# Reshaping a minibinder against a DUF4351 protein

The target, a DUF4351 domain-containing protein from Moorella thermoacetica: MDREKRQKGGKEFLRRCAEDIINSDLDLETKKTVLLRAEIFAGLVFDKKAIDLVFREVEQMLSIEESAGYQRIFEKGMEKGMEKGIEKGQQESLLDVTIRLLSKKFRKIPREYLARIKEQDVYVLQQIIDSIFDINDLKELEDYLQ

The starting design, a 77-residue helical minibinder: MSEEERRRRRRQALLLIFLDIMMAELERMMERGDEEAAFEFFESAMSFLLELIDMMQRGEDPEDMLREFREFMRRFR

Backbone model:
């Protein structure tokens, strides 16, 4: 009852959100990336059948904007690139966010901390970001840095 | 790379990181068995995602996106 109503009403909500993303002024590559993440996010609370129906429609709408050949090449390039680039790309992105969060909160980060933060992997950077609202003194970074 | 291009990449990176953080929170809600709270958070997070995309299109600073994300998450903690 409540679950079934959420799944049915949520399907329409998902479709509307996906359409808004597709119709935005974001470039096509960003739209694809955001929609992929949104599909994974929705998969945490919706049945796979509902997700597949909505995001299949979304893929078809995107292919109208781009040739099918580019989609196949992009998907294959993503598979190969994911093995080699995702962790490094994620680390660079999380590093930028971590430094910006810490700089905003503490005004200035000592160089020795910056050097150590730059060498941390995705897991450590994620832990700092997840805890940013609980870190009130730069010395507390010692609890996270390896 | 131009300063404008660096800001675009930074905004895109923040959007994806915010999605990952929201996903982790949703997983915690599901692990606690609070499916109704998880669904409500999902709907709020998706609506907020659309707001973030609008901020990106207006060219707002990454700092403003971060501020809005912090305020959004505060409501659910």
């Amino acid at each position: 009852m409540d679950r079934e109503k959420r799944q049915k009403g949520g399907k329409e909500f998902l479709r509307r959100c996906a359409e808004d993303i597709i119709n935005s002024d974001l470039d096509l590559e960003t739209k694809k990336t955001v929609l992929l993440r949104a599909e994974i996010f929705a998969g945490l609370v919706f049945d796979k059948k509902a997700i597949d129906l909505v995001f299949r429609e979304v893929e078809q709408m995107l292919s109208i904007e781009e040739s099918a050949g580019y989609q196949r090449i992009f998907e294959k390039g993503m598979e190969k690139g994911m093995e080699k680039g995702i962790e490094k790309g994620q680390q660079e992105s999380l590093l930028d966010v971590t430094i910006r969060l810490l700089s905003k909160k503490f005004r200035k980060i000592p160089r020795e901390y910056l050097a150590r933060i730059k060498e941390q992997d995705v897991y450590v950077l994620q832990q700092i970001i997840d805890s940013i609202f609980d870190i009130n003194d730069l010395k507390e970074l010692e609890d996270y840095l390896q | 790379m131009s300063e404008e291009e660096r800001r675009r990449r930074r905004r895109q990176a923040l959007l994806l990181i915010f999605l990952d953080i929201m996903m982790a929170e949703l997983e915690r809600m599901m692990e606690r068995g609070d499916e109704e709270a998880a669904f409500e958070f999902f709907e709020s997070a998706m609506s907020f995602l659309l707001e973030l995309i609008d901020m990106m299109q207006r060219g707002e600073d990454p700092e403003d996106m971060l501020r809005e994300f912090r305020e959004f998450m505060r409501r659910f903690r």

Let's begin with the site. The target offered a hydrophobic surface around Phe13, Phe41, Val45 and Phe46, bordered by charged residues such as its Arg6 and Arg37. The structures and binding changes here were all computed, and none was measured in the lab.

Each step made one mutation in the best design so far, which we'll call the reference. Residues belong to the binder unless assigned to the target.

## 1. Proline in place of Ala45

Proline in place of Ala45 was predicted to impair binding severely. The alanine, in helix 2, had rested against target Phe41, and the mutant could not be placed reliably. Proline lacks the backbone hydrogen that a helix needs, so it probably disrupted this one.

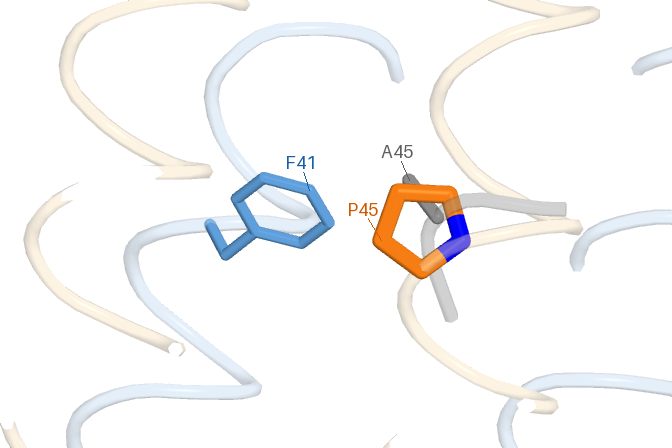
Proline (orange) in place of Ala45 (gray), with target Phe41 (blue). These views use one predicted model apiece and draw its polar contacts as dashes; a bond that most other predictions lack is treated as absent in the text.

## 2. Tyrosine in place of Phe42

With tyrosine in place of Phe42, the design underperformed badly in silico. Both rings reached from helix 2 to target Phe13, Phe41, Ala42, Val45 and Phe46. Since those partners stayed the same, the likely cost was burying a hydroxyl among nonpolar groups.

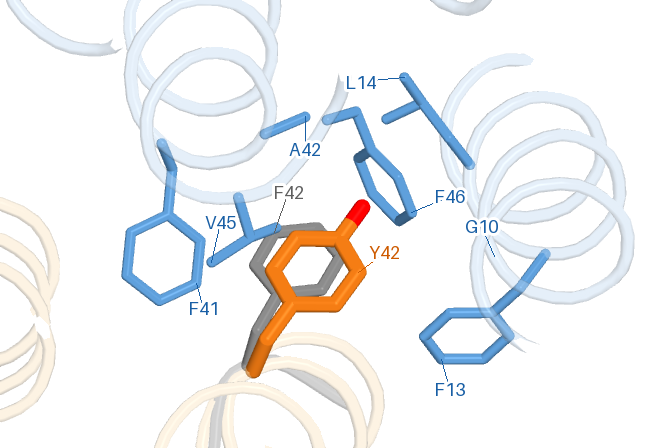
Tyrosine in place of Phe42, among target Phe13, Phe41, Val45 and Phe46.

## 3. Isoleucine in place of Leu26

Over in helix 1, isoleucine in place of Leu26 was predicted to impair binding. Either isomer touched target Phe41, Leu44 and Val45, although Leu16 lost its contact with target Arg37. Isoleucine branches closer to the backbone, which may have suited the helix less well.

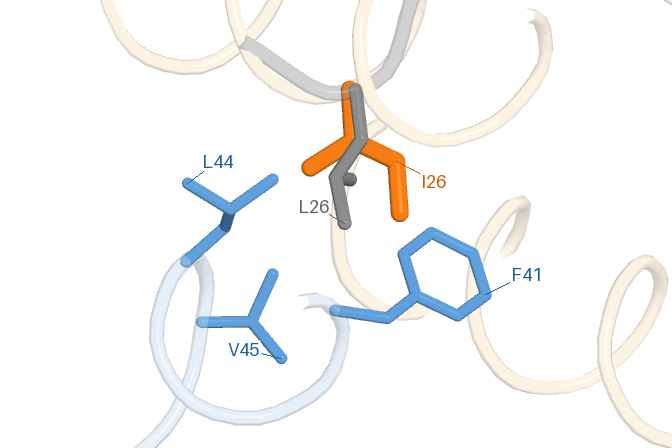
Isoleucine in place of Leu26, beside target Phe41, Leu44 and Val45.

## 4. Tyrosine in place of Leu50

Tyrosine in place of Leu50 underperformed by a wide margin in silico. This helix 2 leucine had lain against target Cys17, Asp20 and Ile21. Tyrosine added a hydrogen bond to the backbone of target Cys17 but lost target Ile21. Perhaps that bond could not compensate for an ill-fitting ring.

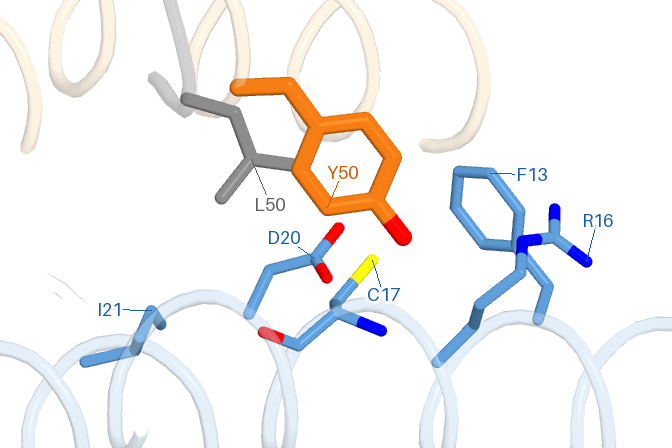
Tyrosine in place of Leu50, near target Cys17, Asp20 and Ile21.

## 5. Methionine in place of Glu27

Methionine in place of Glu27 left predicted binding about the same. Both helix 1 side chains met target Leu44, suggesting that the charge mattered little. A new salt bridge from Asp20 to target Arg100 brought no evident gain, and the glutamate stayed.

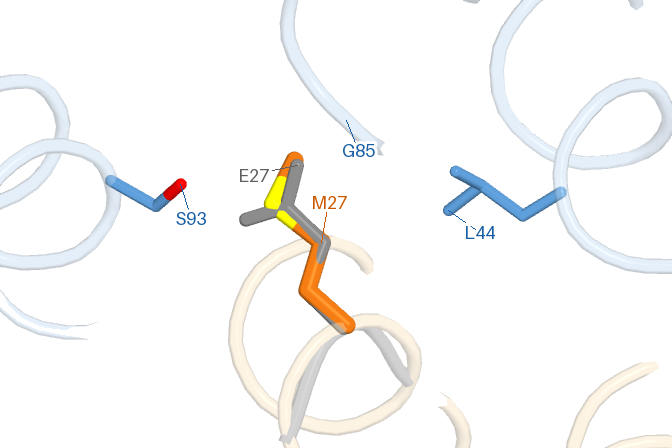
Methionine in place of Glu27, with target Leu44, Gly85 and Ser93.

## 6. Isoleucine in place of Phe39

Isoleucine in place of Phe39 underperformed in silico. From helix 2, the ring had covered target Arg6, Gly10 and Phe46. Isoleucine kept only the arginine and picked up target Val45 as the binder shifted. The shorter side chain probably could not span the same surface.

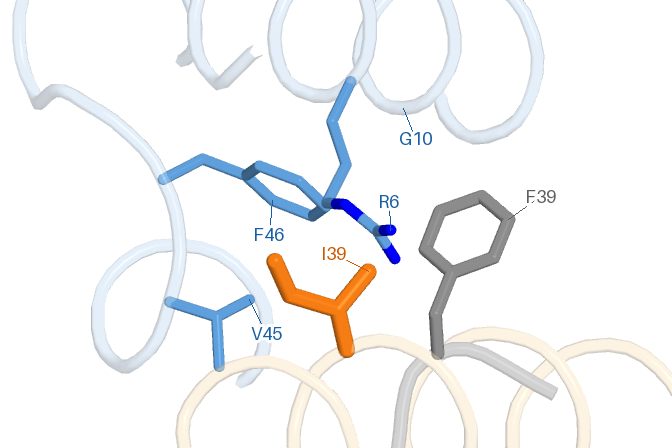
Isoleucine in place of Phe39, with target Arg6, Gly10, Val45 and Phe46.

## 7. Methionine in place of Leu50

Methionine in place of Leu50 roughly matched the reference in silico and was not kept. The binder moved, and position 50 held on to target Cys17 and Ile21 while leaving target Asp20. A flexible nonpolar chain apparently fitted where tyrosine had not.

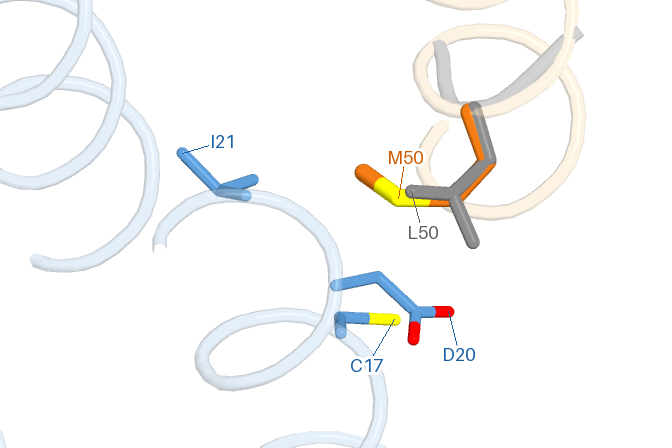
Methionine in place of Leu50, beside target Cys17, Asp20 and Ile21.

## 8. Glutamine in place of Met22

Glutamine in place of Met22 was predicted to improve binding, and this design became the reference. Both helix 1 residues leaned on target Phe41. Elsewhere, Gln12 gained a hydrogen bond to target Asp27, Leu16 reached target Val34 and Met30 reached target Val45, while Gln57 lost its bond to the backbone of target Asp25. The benefit may therefore have come from small adjustments across the interface.

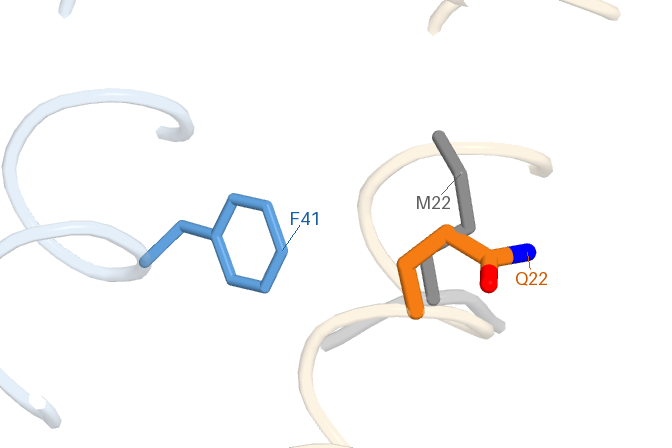
Glutamine in place of Met22, next to target Phe41.

## 9. Leucine in place of Gln22

Leucine in place of Gln22 underperformed the new reference in silico. Contact with target Phe41 persisted, but Leu16 parted from target Val34, and Met56 from target Leu26. Glutamine had now beaten two hydrophobic residues, hinting that a polar tip suited this spot.

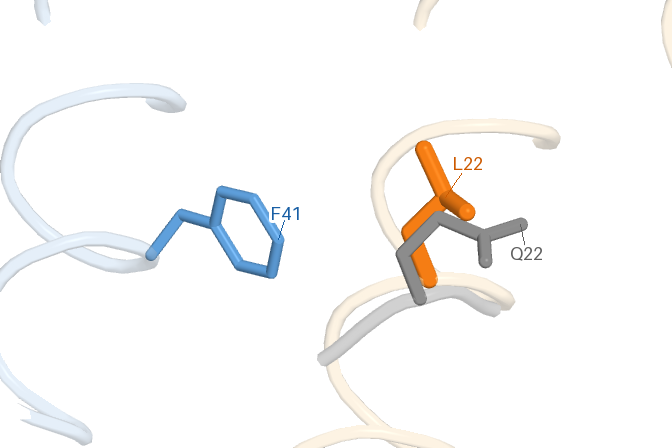
Leucine in place of Gln22, next to target Phe41.

## 10. Tryptophan in place of Phe42

With tryptophan in place of Phe42, predicted binding hardly moved, and the reference stood. The larger ring kept all of phenylalanine's partners and added target Leu14. There seemed to be room, then, which pointed to the hydroxyl as tyrosine's problem.

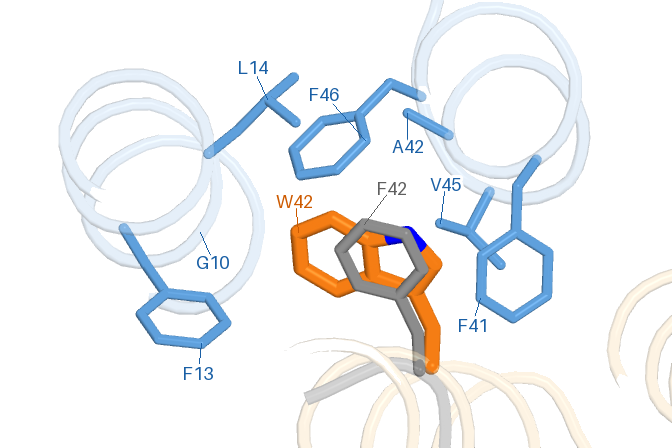
Tryptophan in place of Phe42, among target Phe13, Leu14, Phe41 and Phe46.

## 11. Alanine in place of Ser47

Alanine in place of Ser47 performed much like the reference in silico and was set aside. The binder shifted, but either helix 2 residue only grazed target Phe13, so the serine hydroxyl probably contributed little.

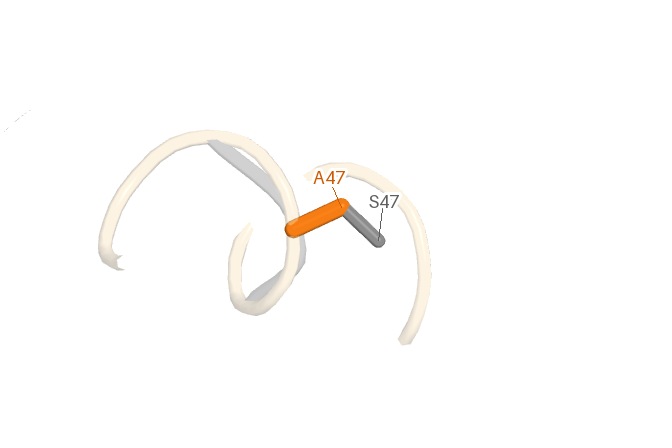
Alanine in place of Ser47, with no target residue near enough to draw.

## 12. Proline in place of Leu49

Proline in place of Leu49 was predicted to impair binding sharply. Leucine had merely brushed target Ile21 and Val34, yet the mutant had no dependable binding arrangement. Damage to helix 2 seemed a likelier cause than the loss of such light contacts.

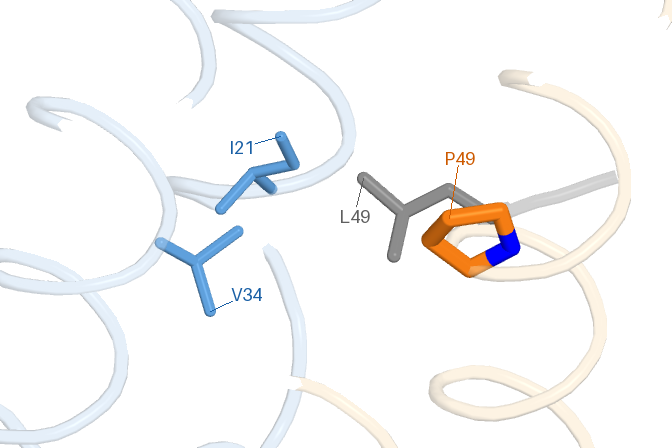
Proline in place of Leu49, overlaid on the reference pose near target Ile21 and Val34.

## 13. Proline in place of Ser47

Proline in place of Ser47 underperformed heavily in silico. Serine had made only a glancing contact with target Phe13, but now the whole binder's placement became uncertain. Because alanine had been tolerated here, backbone distortion was the natural suspect.

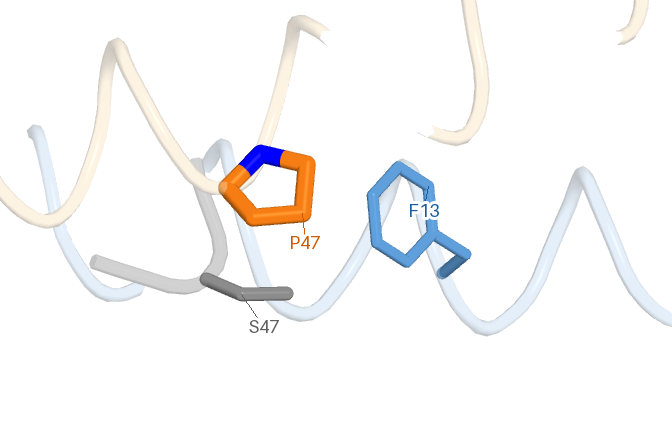
Proline in place of Ser47, near target Phe13.

## 14. Methionine in place of Glu43

Methionine in place of Glu43 made no clear difference to predicted binding and was not carried forward. Both helix 2 side chains lay against target Phe13. Glutamate's carbon stem may already have supplied the useful contact.

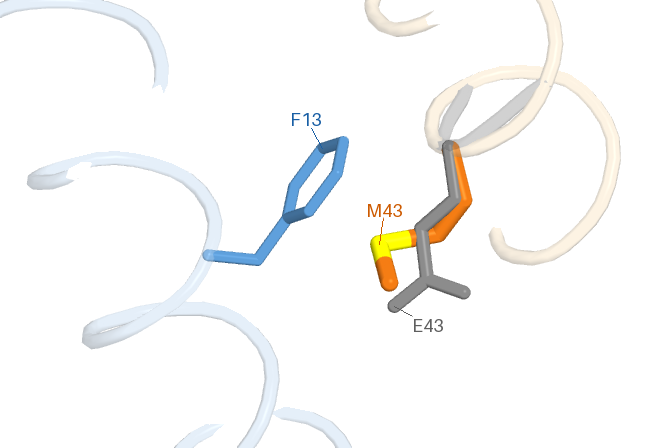
Methionine in place of Glu43, beside target Phe13.

## 15. Histidine in place of Gln12

Histidine in place of Gln12 came out about level in silico, so the glutamine remained. This helix 1 position still touched target Thr30 but lost its hydrogen bonds to target Asp27 and Thr30. Those bonds appeared dispensable.

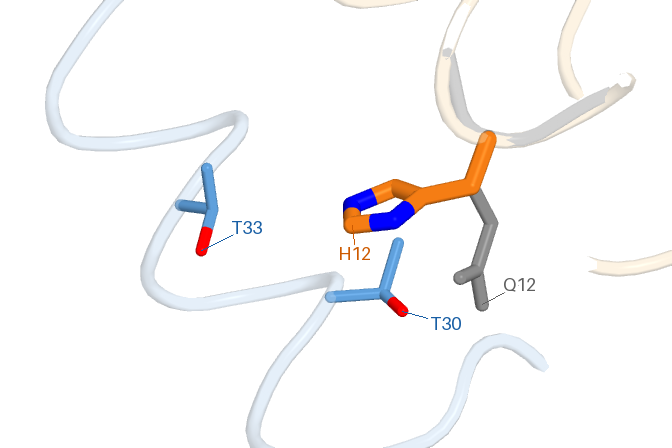
Histidine in place of Gln12, with target Thr30 and Thr33.

## 16. Leucine in place of Met23

Leucine in place of Met23 was predicted to impair binding. From helix 1, it kept target Ile40 and Phe41 and added target Leu44. However, the binder moved, separating Gln12 from its packing against target Thr30, and Met30 from target Val45. The branched side chain may have fitted locally at the wider interface's expense.

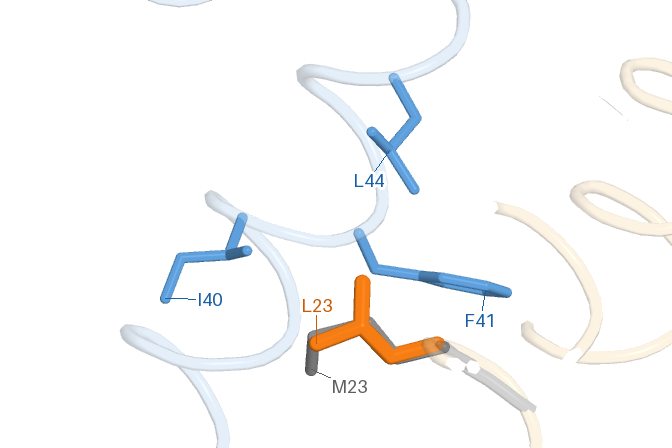
Leucine in place of Met23, with target Ile40, Phe41 and Leu44.

## 17. Alanine in place of Leu16

Alanine in place of Leu16 outperformed the reference in silico and was carried forward. Leucine had touched target Thr33, Val34 and Arg37, whereas alanine met only the arginine. Meanwhile, Leu15 took up target Val34, and Gln12 moved its hydrogen bonding from target Asp27 and Thr30 to target Thr33. Removing bulk plausibly let helix 1 settle more comfortably.

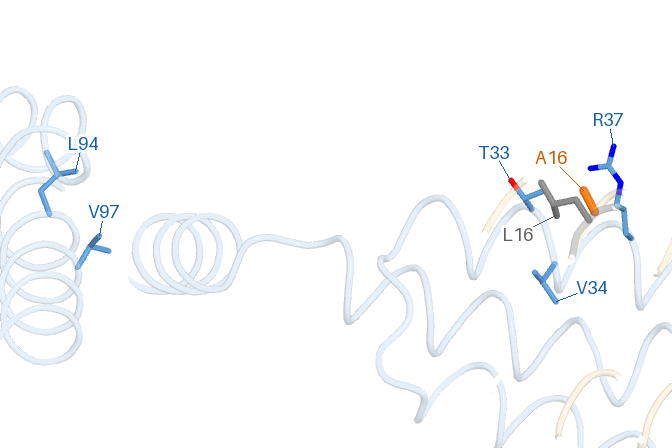
Alanine in place of Leu16, near target Thr33, Val34 and Arg37.

## 18. Tyrosine in place of Phe41

Tyrosine in place of the binder's Phe41 left predicted binding essentially unchanged and was not adopted. The original helix 2 ring had only skimmed the target's own Phe41, and tyrosine found no consistent partner, as might be expected of a peripheral position.

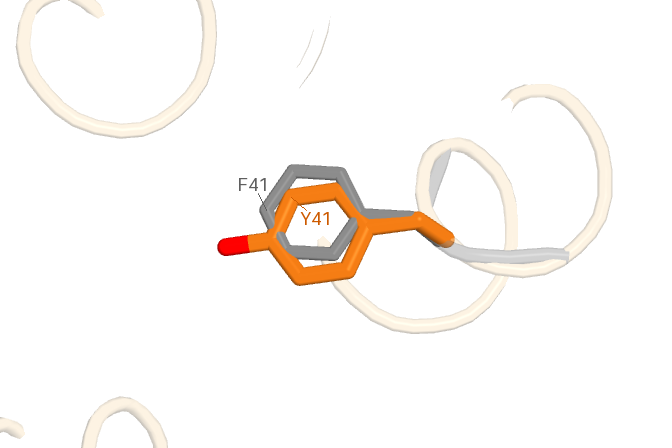
Tyrosine in place of binder Phe41, with no target residue within drawing range.

## 19. Tyrosine in place of Leu50

On the updated reference, tyrosine in place of Leu50 was predicted to impair binding greatly. Leucine had rested on target Cys17 and Asp20, while the mutant yielded no trustworthy complex. As in step 4, the rigid ring seemed a poor fit.

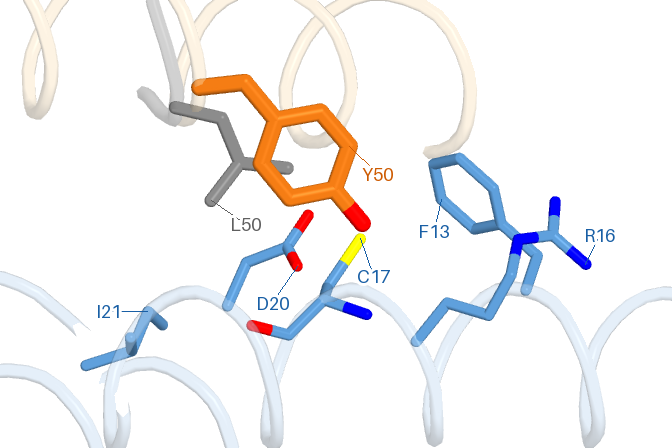
Tyrosine in place of Leu50, overlaid on the reference pose near target Cys17, Asp20 and Ile21.

## What this target wanted

The best design carried glutamine in place of Met22 and alanine in place of Leu16. It outperformed the start in silico, and its interface was predicted with confidence.

Its sequence: MSEEERRRRRRQALLAIFLDIQMAELERMMERGDEEAAFEFFESAMSFLLELIDMMQRGEDPEDMLREFREFMRRFR

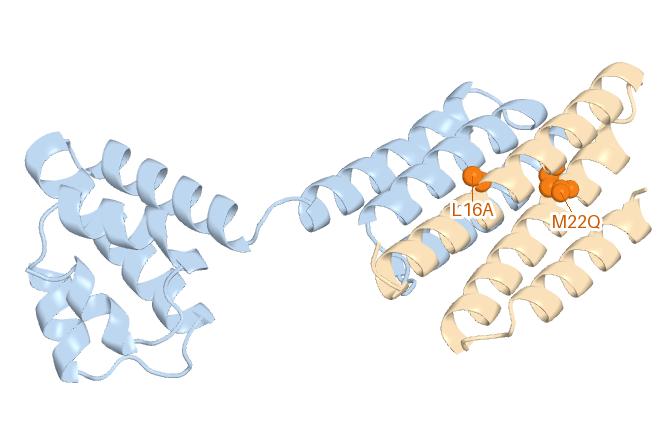
The final complex, with the target pale blue, the binder pale orange, and Ala16 and Gln22 as orange spheres.

So what did the predictions favor? On helix 2, they favored phenylalanine or tryptophan at 42 against the target's aromatic cluster, phenylalanine at 39, and leucine or methionine at 50 beside target Cys17. On helix 1, they preferred polar Gln22, flexible Met23 and Leu26 around target Phe41, with a small residue at 16. Met46 also sat in this core, and salt bridges joined Asp20 to target Arg37 and Glu35 to target Arg3 and Arg6, though no step tested those residues.

Positions 12, 27, 41 and 43 tolerated the replacements tried. The predictions argued against isoleucine at 26 or 39 and leucine at 22 or 23, and most strongly against tyrosine at 42 or 50 and proline within helix 2.